# Substitutions in a nanobody against a bacterial antibiotic biosynthesis monooxygenase

The target was a bacterial antibiotic biosynthesis monooxygenase: MPFVTVSHWTATEVTDEMIAKADAKFVPLIKANGATGVQMVRTGDLSICVITQYADAATAQSAQAKIAGLREQVAKEFPMTMTSAHGGDVVGGS

The starting nanobody, numbered sequentially along the chain, was: DVQLVESGGGLVQPGGSLRLSCAASGFTFSTYTMGWFRQAPGKEREFIGGIFISSGSTYYAVSVKGRFTISRDNSKNTLYLQMNSLRPEDTAVYYCAALVERWFPYFEMKRYWGQGTLVTVSS

All structures and effects on binding were computed from predicted models of the interface, and none was measured.

## CDR1 and the end of CDR3

The first variant had aspartate in place of Tyr32, a CDR1 residue that lay against Ala68 and Arg71 of the target. Carrying this substitution, the binder was predicted to bind better than the starting design, and it became the template, the design on which further substitutions were made. Asp32 formed a salt bridge with target Arg71, while binder Leu99 lost its contact with target Met82. Pairing the arginine's charge was probably worth more than covering it with a ring.

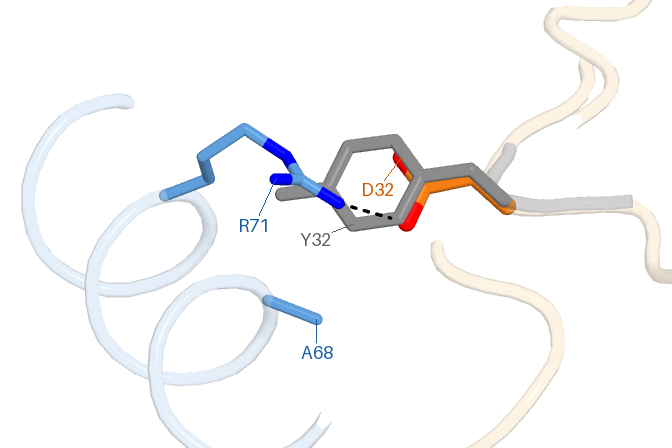
Aspartate (orange) in place of Tyr32 (gray), with target Ala68 and Arg71 in blue. Each close-up shows one of several predicted models, with close polar atoms joined by dashes; the text counts only contacts that most of the models share.

The next variant had methionine in place of Arg111, a CDR3 residue that hydrogen-bonded to the backbone of target Met82. What it did to predicted binding was essentially nothing, and the template kept its arginine. Met111 rested on target Thr83, and binder Leu99 regained target Met82. In this setting, the added packing seemed to balance the lost hydrogen bond.

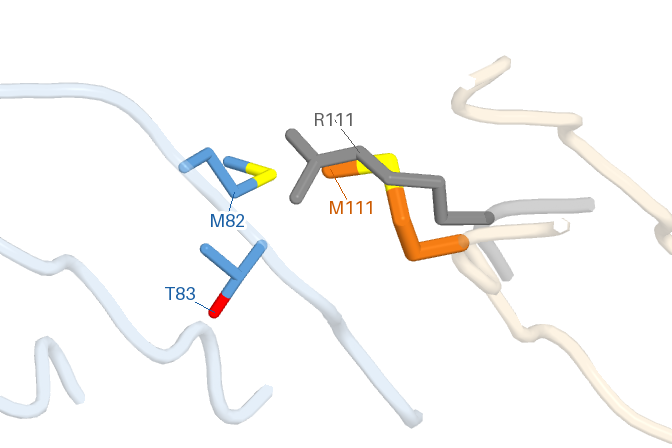
Methionine in place of Arg111, beside target Met82 and Thr83.

Three CDR3 substitutions were then combined: lysine in place of Glu101, glutamate in place of Lys110 and methionine in place of Arg111. Glu101 had only grazed target Gln64, Lys110 had no consistent partner, and Arg111 had bonded to the backbone of target Met82. The binder bearing all three outperformed the template in the prediction and replaced it.

Glu110 hydrogen-bonded to target His86 and Met111 lay on target Thr83, while Lys101 made no lasting contact. Elsewhere, binder Phe37 reached target Thr10, and binder Tyr59 gained packing and a hydrogen bond with target Thr81. Binder Trp103 lost target Phe3 and Ala60, and binder Phe107 lost target Gln64. A closer fit along the target's strands may explain the gain, which this variant could not assign to any one substitution.

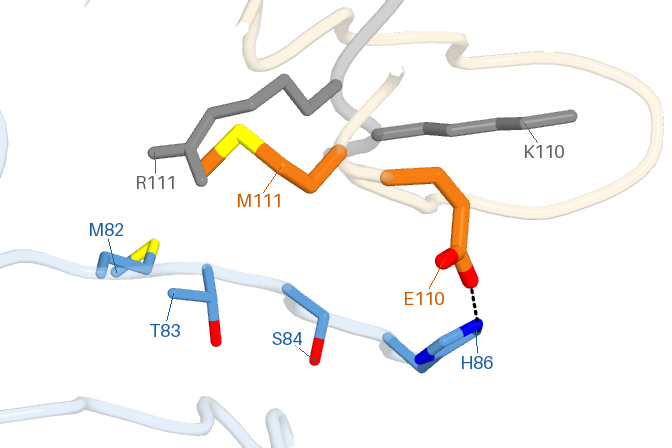
Methionine in place of Arg111 and glutamate in place of Lys110, with target Met82, Thr83, Ser84 and His86.

On this template, tyrosine was put back in place of Asp32, the salt-bridge partner of target Arg71. For this variant, the predicted affinity declined, and Asp32 was retained. The tyrosine now lay against target Met82. Binder Tyr59 gained target Lys76, but binder Phe37, Phe52 and Trp103 lost their contacts with target Thr10, Arg71 and Gln64, respectively. The reversal supported the inference that a charge pair served this position better than an aromatic ring.

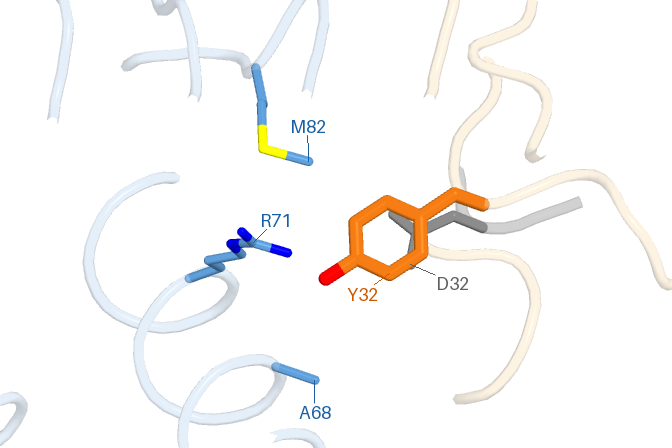
Tyrosine in place of Asp32, with target Ala68, Arg71 and Met82.

## CDR3 over target Met82 and Thr83

Tryptophan was tested in place of Leu99, which sat against target Met82 and Thr83. What the substitution did was sharply reduce predicted binding, and it was discarded. The binder could not be placed reliably on the target, so no new contacts could be assigned. The bulky indole probably did not fit the space that leucine occupied.

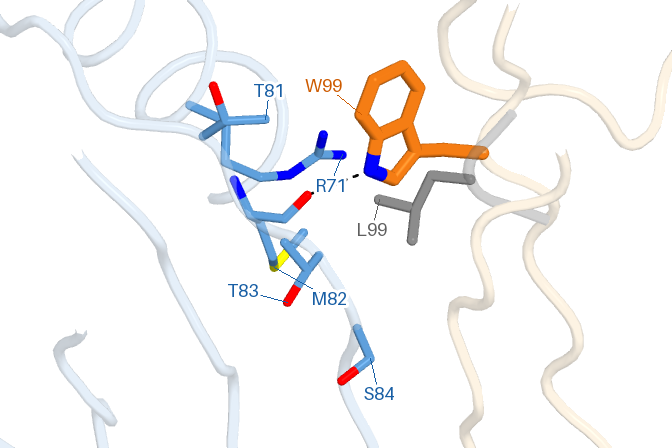
Tryptophan in place of Leu99, with target Arg71 and Thr81 through Ser84.

Another variant had lysine in place of Met111, the residue covering target Thr83. Carrying lysine, the binder was predicted to bind far worse than the template. Lys111 only brushed target Met82 and Thr83, and binder Phe37 and Tyr59 lost their hold on target Thr10 and Thr81, respectively. Lysine resembles methionine in length and flexibility, so its charged tip, which is costly to remove from water, was a likely cause.

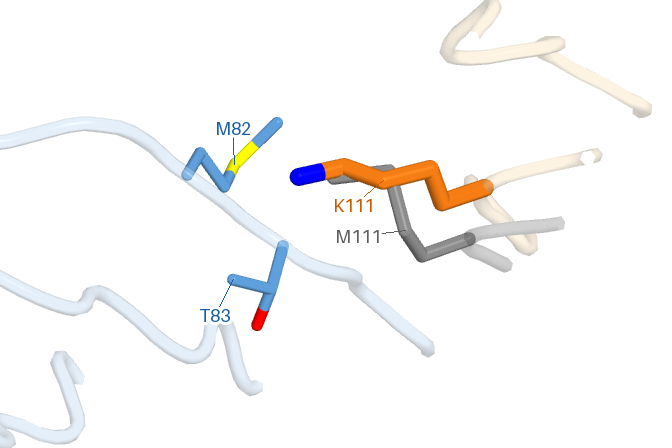
Lysine in place of Met111, beside target Met82 and Thr83.

## The helix at target Arg71 and the neighboring strand

One variant combined histidine in place of Phe52, threonine in place of Ser57 and arginine in place of Glu110. In CDR2, Phe52 had covered target Arg71, Glu72 and Ala75, and Ser57 had hydrogen-bonded to target Lys76. Glu110 had bonded to target His86. The binder bearing these substitutions underperformed the template by a wide predicted margin.

His52 and Thr57 made only glancing contact with target Glu72, as did Arg110 with target Thr83. Binder Met111 gained a backbone hydrogen bond with target Thr83, but binder Tyr59 lost its packing against target Thr81. All three substituted positions had given up interactions, so the loss could not be traced to one.

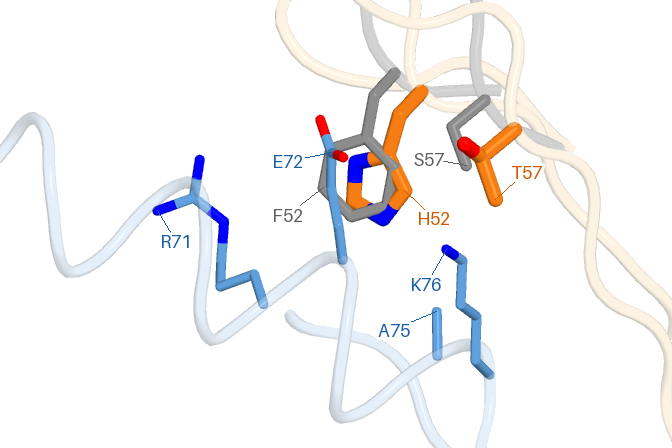
Histidine in place of Phe52 and threonine in place of Ser57, with target Arg71, Glu72, Ala75 and Lys76.

Arginine was then restored in place of Met111, which lay on target Thr83. What this variant did to predicted binding, relative to the template, was reduce it. Arg111 recovered its bond to the backbone of target Met82, but framework residues Phe37 and Phe47 came away from target Thr10 and Thr81, and binder Tyr59 lost its hydrogen bond to the latter. Because the earlier exchange at position 111 had been neutral, methionine's advantage appeared to depend on Lys101, Glu110 or both, perhaps through the contacts that arrived with them.

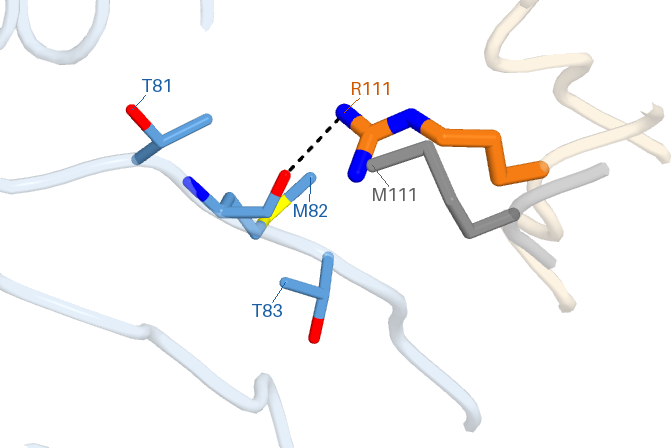
Arginine in place of Met111, with target Thr81, Met82 and Thr83.

The next variant had tyrosine in place of Asp32, tyrosine in place of Phe52 and aspartate in place of Thr58. Asp32 had paired with target Arg71, Phe52 had covered target Arg71, Glu72 and Ala75, and the Thr58 backbone had hydrogen-bonded to target Lys76. For this variant, the computed affinity declined.

Asp58 kept the backbone bond and added a salt bridge to target Lys76. However, Tyr32 scarcely reached target Ala68 and Arg71, and Tyr52 retained only target Glu72. The new charge pair apparently did not offset these losses, and Tyr32 alone had already been unfavorable.

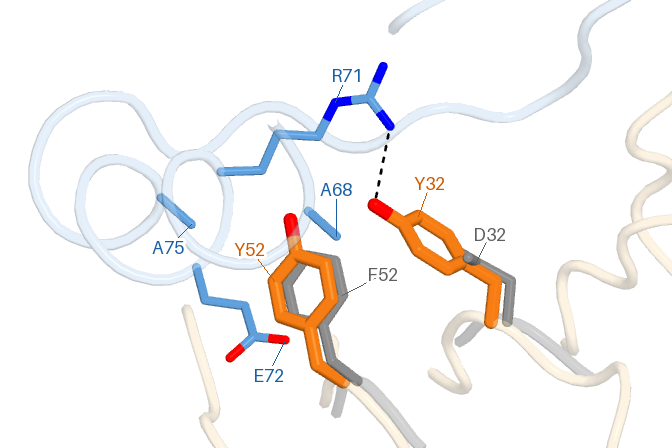
Tyrosine in place of both Phe52 and Asp32, with target Ala68, Arg71, Glu72 and Ala75.

Asparagine was tested in place of Tyr59, a CDR2 residue that touched target Ala75 and Thr81 and hydrogen-bonded to the threonine. The effect, basically, was to reduce predicted binding, and Tyr59 stayed. Asn59 kept only the contact with target Ala75. Although asparagine can form hydrogen bonds, it was probably too short to span the helix and the strand.

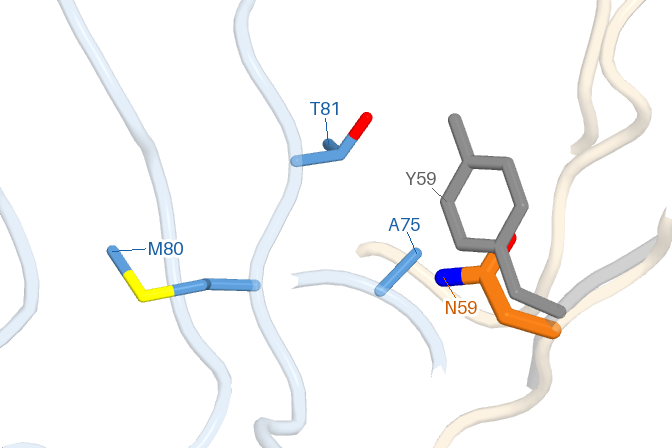
Asparagine in place of Tyr59, with target Ala75, Met80 and Thr81.

## CDR3 along target Met82 to Gly87

Asparagine was also tested in place of Met109, which lay against target Met82 and Ala85 and shared a backbone hydrogen bond with the alanine. Carrying this substitution, the binder was predicted to bind far worse than the template. Asn109 preserved both interactions with target Ala85 but lost target Met82. Since the backbone pairing survived, nonpolar contact between the two methionines was probably an important part of the interface.

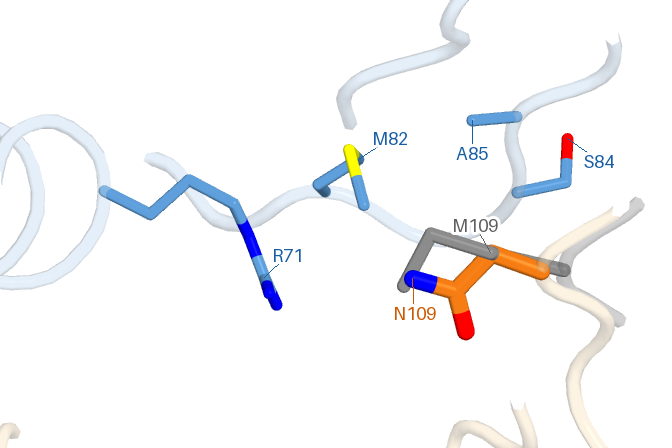
Asparagine in place of Met109, with target Arg71, Met82, Ser84 and Ala85.

A further variant had isoleucine in place of Leu99, the residue resting on target Met82 and Thr83. What it did to modelled binding was weaken it. Ile99 touched the same two residues, so the local contacts did not explain the result. Binder Phe37 and Tyr59 lost their packing against target Thr10 and Thr81, suggesting that branching nearer the backbone had shifted how the binder sat.

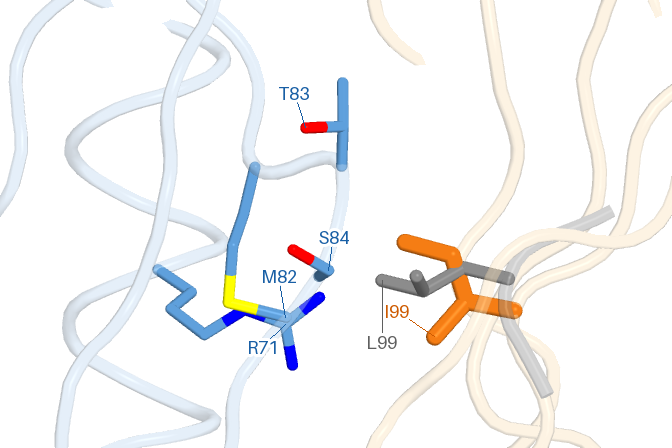
Isoleucine in place of Leu99, with target Arg71, Met82, Thr83 and Ser84.

Aspartate in place of Ser57 was combined with serine in place of Phe107 and tyrosine in place of Glu110. Ser57 and Glu110 had hydrogen-bonded to target Lys76 and His86, respectively. Phe107 had lain along target Ala85, His86 and Gly87, with a backbone bond to the glycine. The binder bearing this set greatly underperformed the template in the prediction.

Asp57 formed a salt bridge with target Lys76, Ser107 hydrogen-bonded to target Gln64, and Tyr110 leaned on target His86. Binder Phe52 moved from target Arg71 to Lys76, and binder Tyr106 reached target Phe3. The links from binder Asp32 to target Arg71 and from binder Ser55 to target Glu72 broke. Removing the Phe107 ring may have driven this rearrangement, but that substitution was not tested alone.

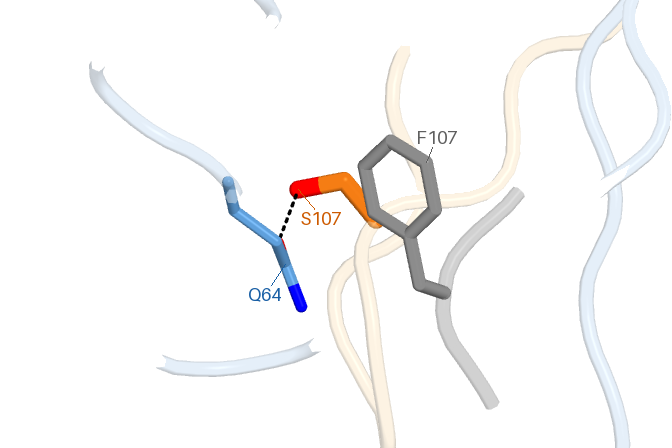
Serine in place of Phe107 near target Gln64, with the old binder laid onto the new pose.

Tyrosine in place of Glu110, the hydrogen-bond partner of target His86, was next examined by itself. For this variant, the predicted affinity declined, though less than for the combination, and the template was unchanged. Tyr110 made only marginal contact with target His86. A carboxylate able to accept a hydrogen bond from the histidine seemed to suit this position better than a large ring.

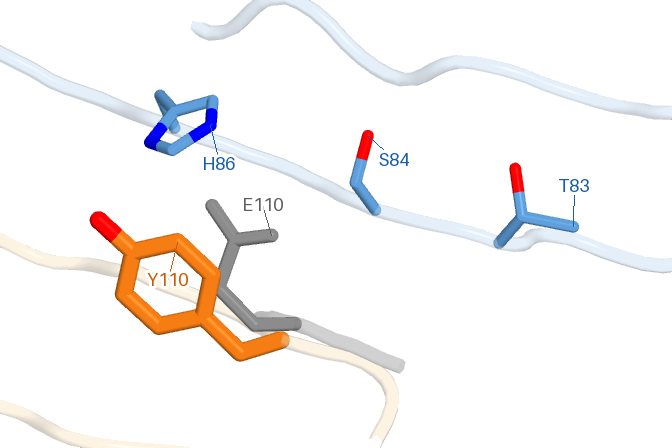
Tyrosine in place of Glu110, with target Thr83, Ser84 and His86.

## The middle of CDR3

Proline was introduced in place of Tyr106, which had no consistent contact with the target. What this substitution did was boost predicted binding, and the variant became the template. Pro106 itself only skimmed target Gln64. Its neighbor Phe107 gained target Phe3 and Ala60 while giving up target His86 and the backbone bond to target Gly87. Binder Tyr59 gained target Lys76, and binder Trp103 lost target Gln64. Proline restricts the backbone, so the benefit probably came from a loop shape that presented Phe107 to a nonpolar patch.

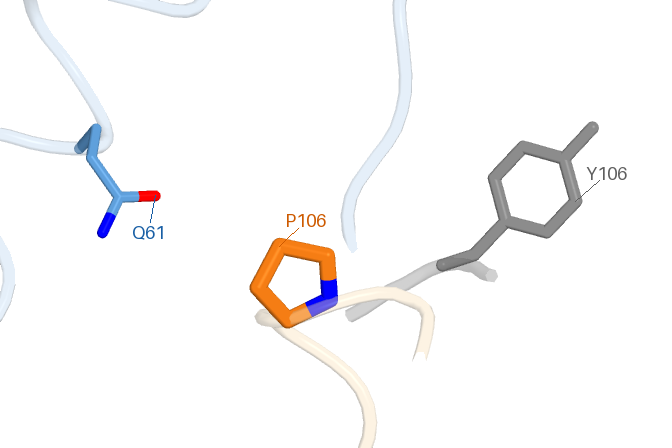
Proline in place of Tyr106 near target Gln61, with the old binder laid onto the new pose.

## The surface around target Met82 and Ala75

Glutamate was tested in place of Leu99, which still rested on target Met82 and Thr83. Carrying glutamate, the binder was predicted to bind far worse than the template, and no reliable binding arrangement emerged. Burying a charge against methionine was probably costly. Together with the tryptophan and isoleucine variants, this suggested that the site required both nonpolar character and leucine's shape.

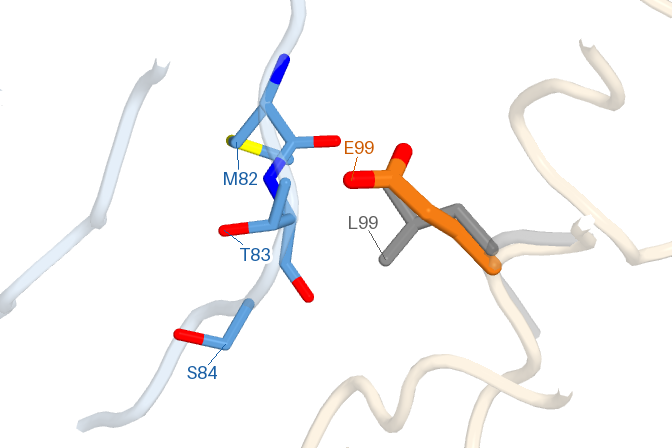
Glutamate in place of Leu99, laid onto the earlier design's pose, with target Met82, Thr83 and Ser84.

Leucine in place of Phe52 was combined with valine in place of Tyr59 and threonine in place of Met109. Phe52 had touched target Glu72 and Ala75, Tyr59 had spanned target Ala75, Lys76 and Thr81, and Met109 had engaged target Met82 and Ala85. The binder bearing these substitutions fell far short of the template in the prediction and could not be positioned with confidence. The smaller side chains probably removed too much packing, although their individual effects were not separated.

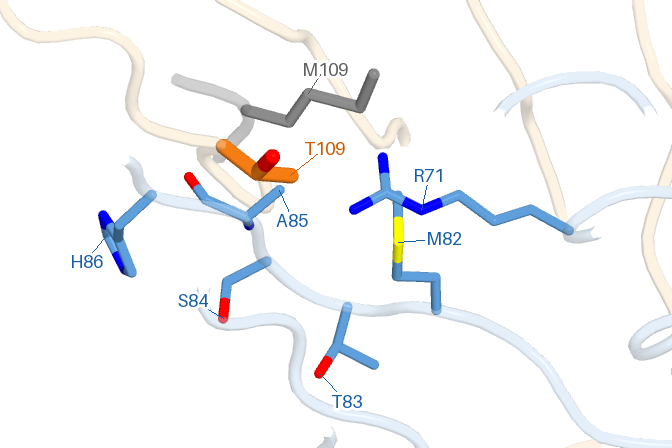
Threonine in place of Met109, laid onto the earlier design's pose, with target Arg71 and Met82 through His86.

## The whole interface

The best design carried Asp32, Lys101, Pro106, Glu110 and Met111. Its interface was modelled with confidence, and it was predicted to bind far better than the starting nanobody.

Its sequence was: DVQLVESGGGLVQPGGSLRLSCAASGFTFSTDTMGWFRQAPGKEREFIGGIFISSGSTYYAVSVKGRFTISRDNSKNTLYLQMNSLRPEDTAVYYCAALVKRWFPPFEMEMYWGQGTLVTVSS

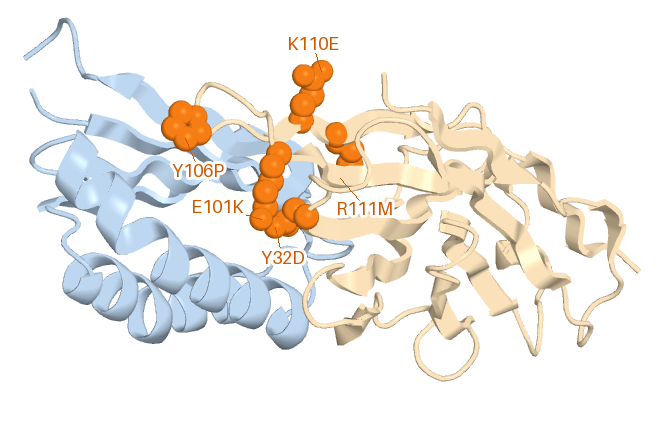
The final complex, with the target in pale blue, the binder in pale orange and the side chains that differ from the start as orange spheres.

The predictions favored nonpolar cover for the target strand around Met82, Thr83 and Ala85, supplied by binder Leu99, Met109 and Met111. Aromatic binder residues extended this surface: Phe52 lay on the helix at target Glu72 and Ala75, Tyr59 bridged that helix to target Thr81, and Phe107, beside Pro106, met the patch around target Phe3 and Ala60. Framework Phe37 and Phe47 also made contact but were never varied.

Acidic residues were favored at binder positions 32 and 110, near target Arg71 and His86. Their bonds appeared in earlier templates but were not among the main contacts of the final model, in which binder Glu108 engaged target His86. Binder Ser55 and Ser57 supplied hydrogen bonds to the helix at target Glu72 and Lys76.

In the binder, the predictions argued against added bulk, altered branching or charge at position 99, a short polar residue at 109, positive charge at 111, tyrosine at 32 or 110, and a shorter side chain at 59. They also disfavored combinations that gained a salt bridge to target Lys76 while giving up aromatic packing and the pairing with target Arg71.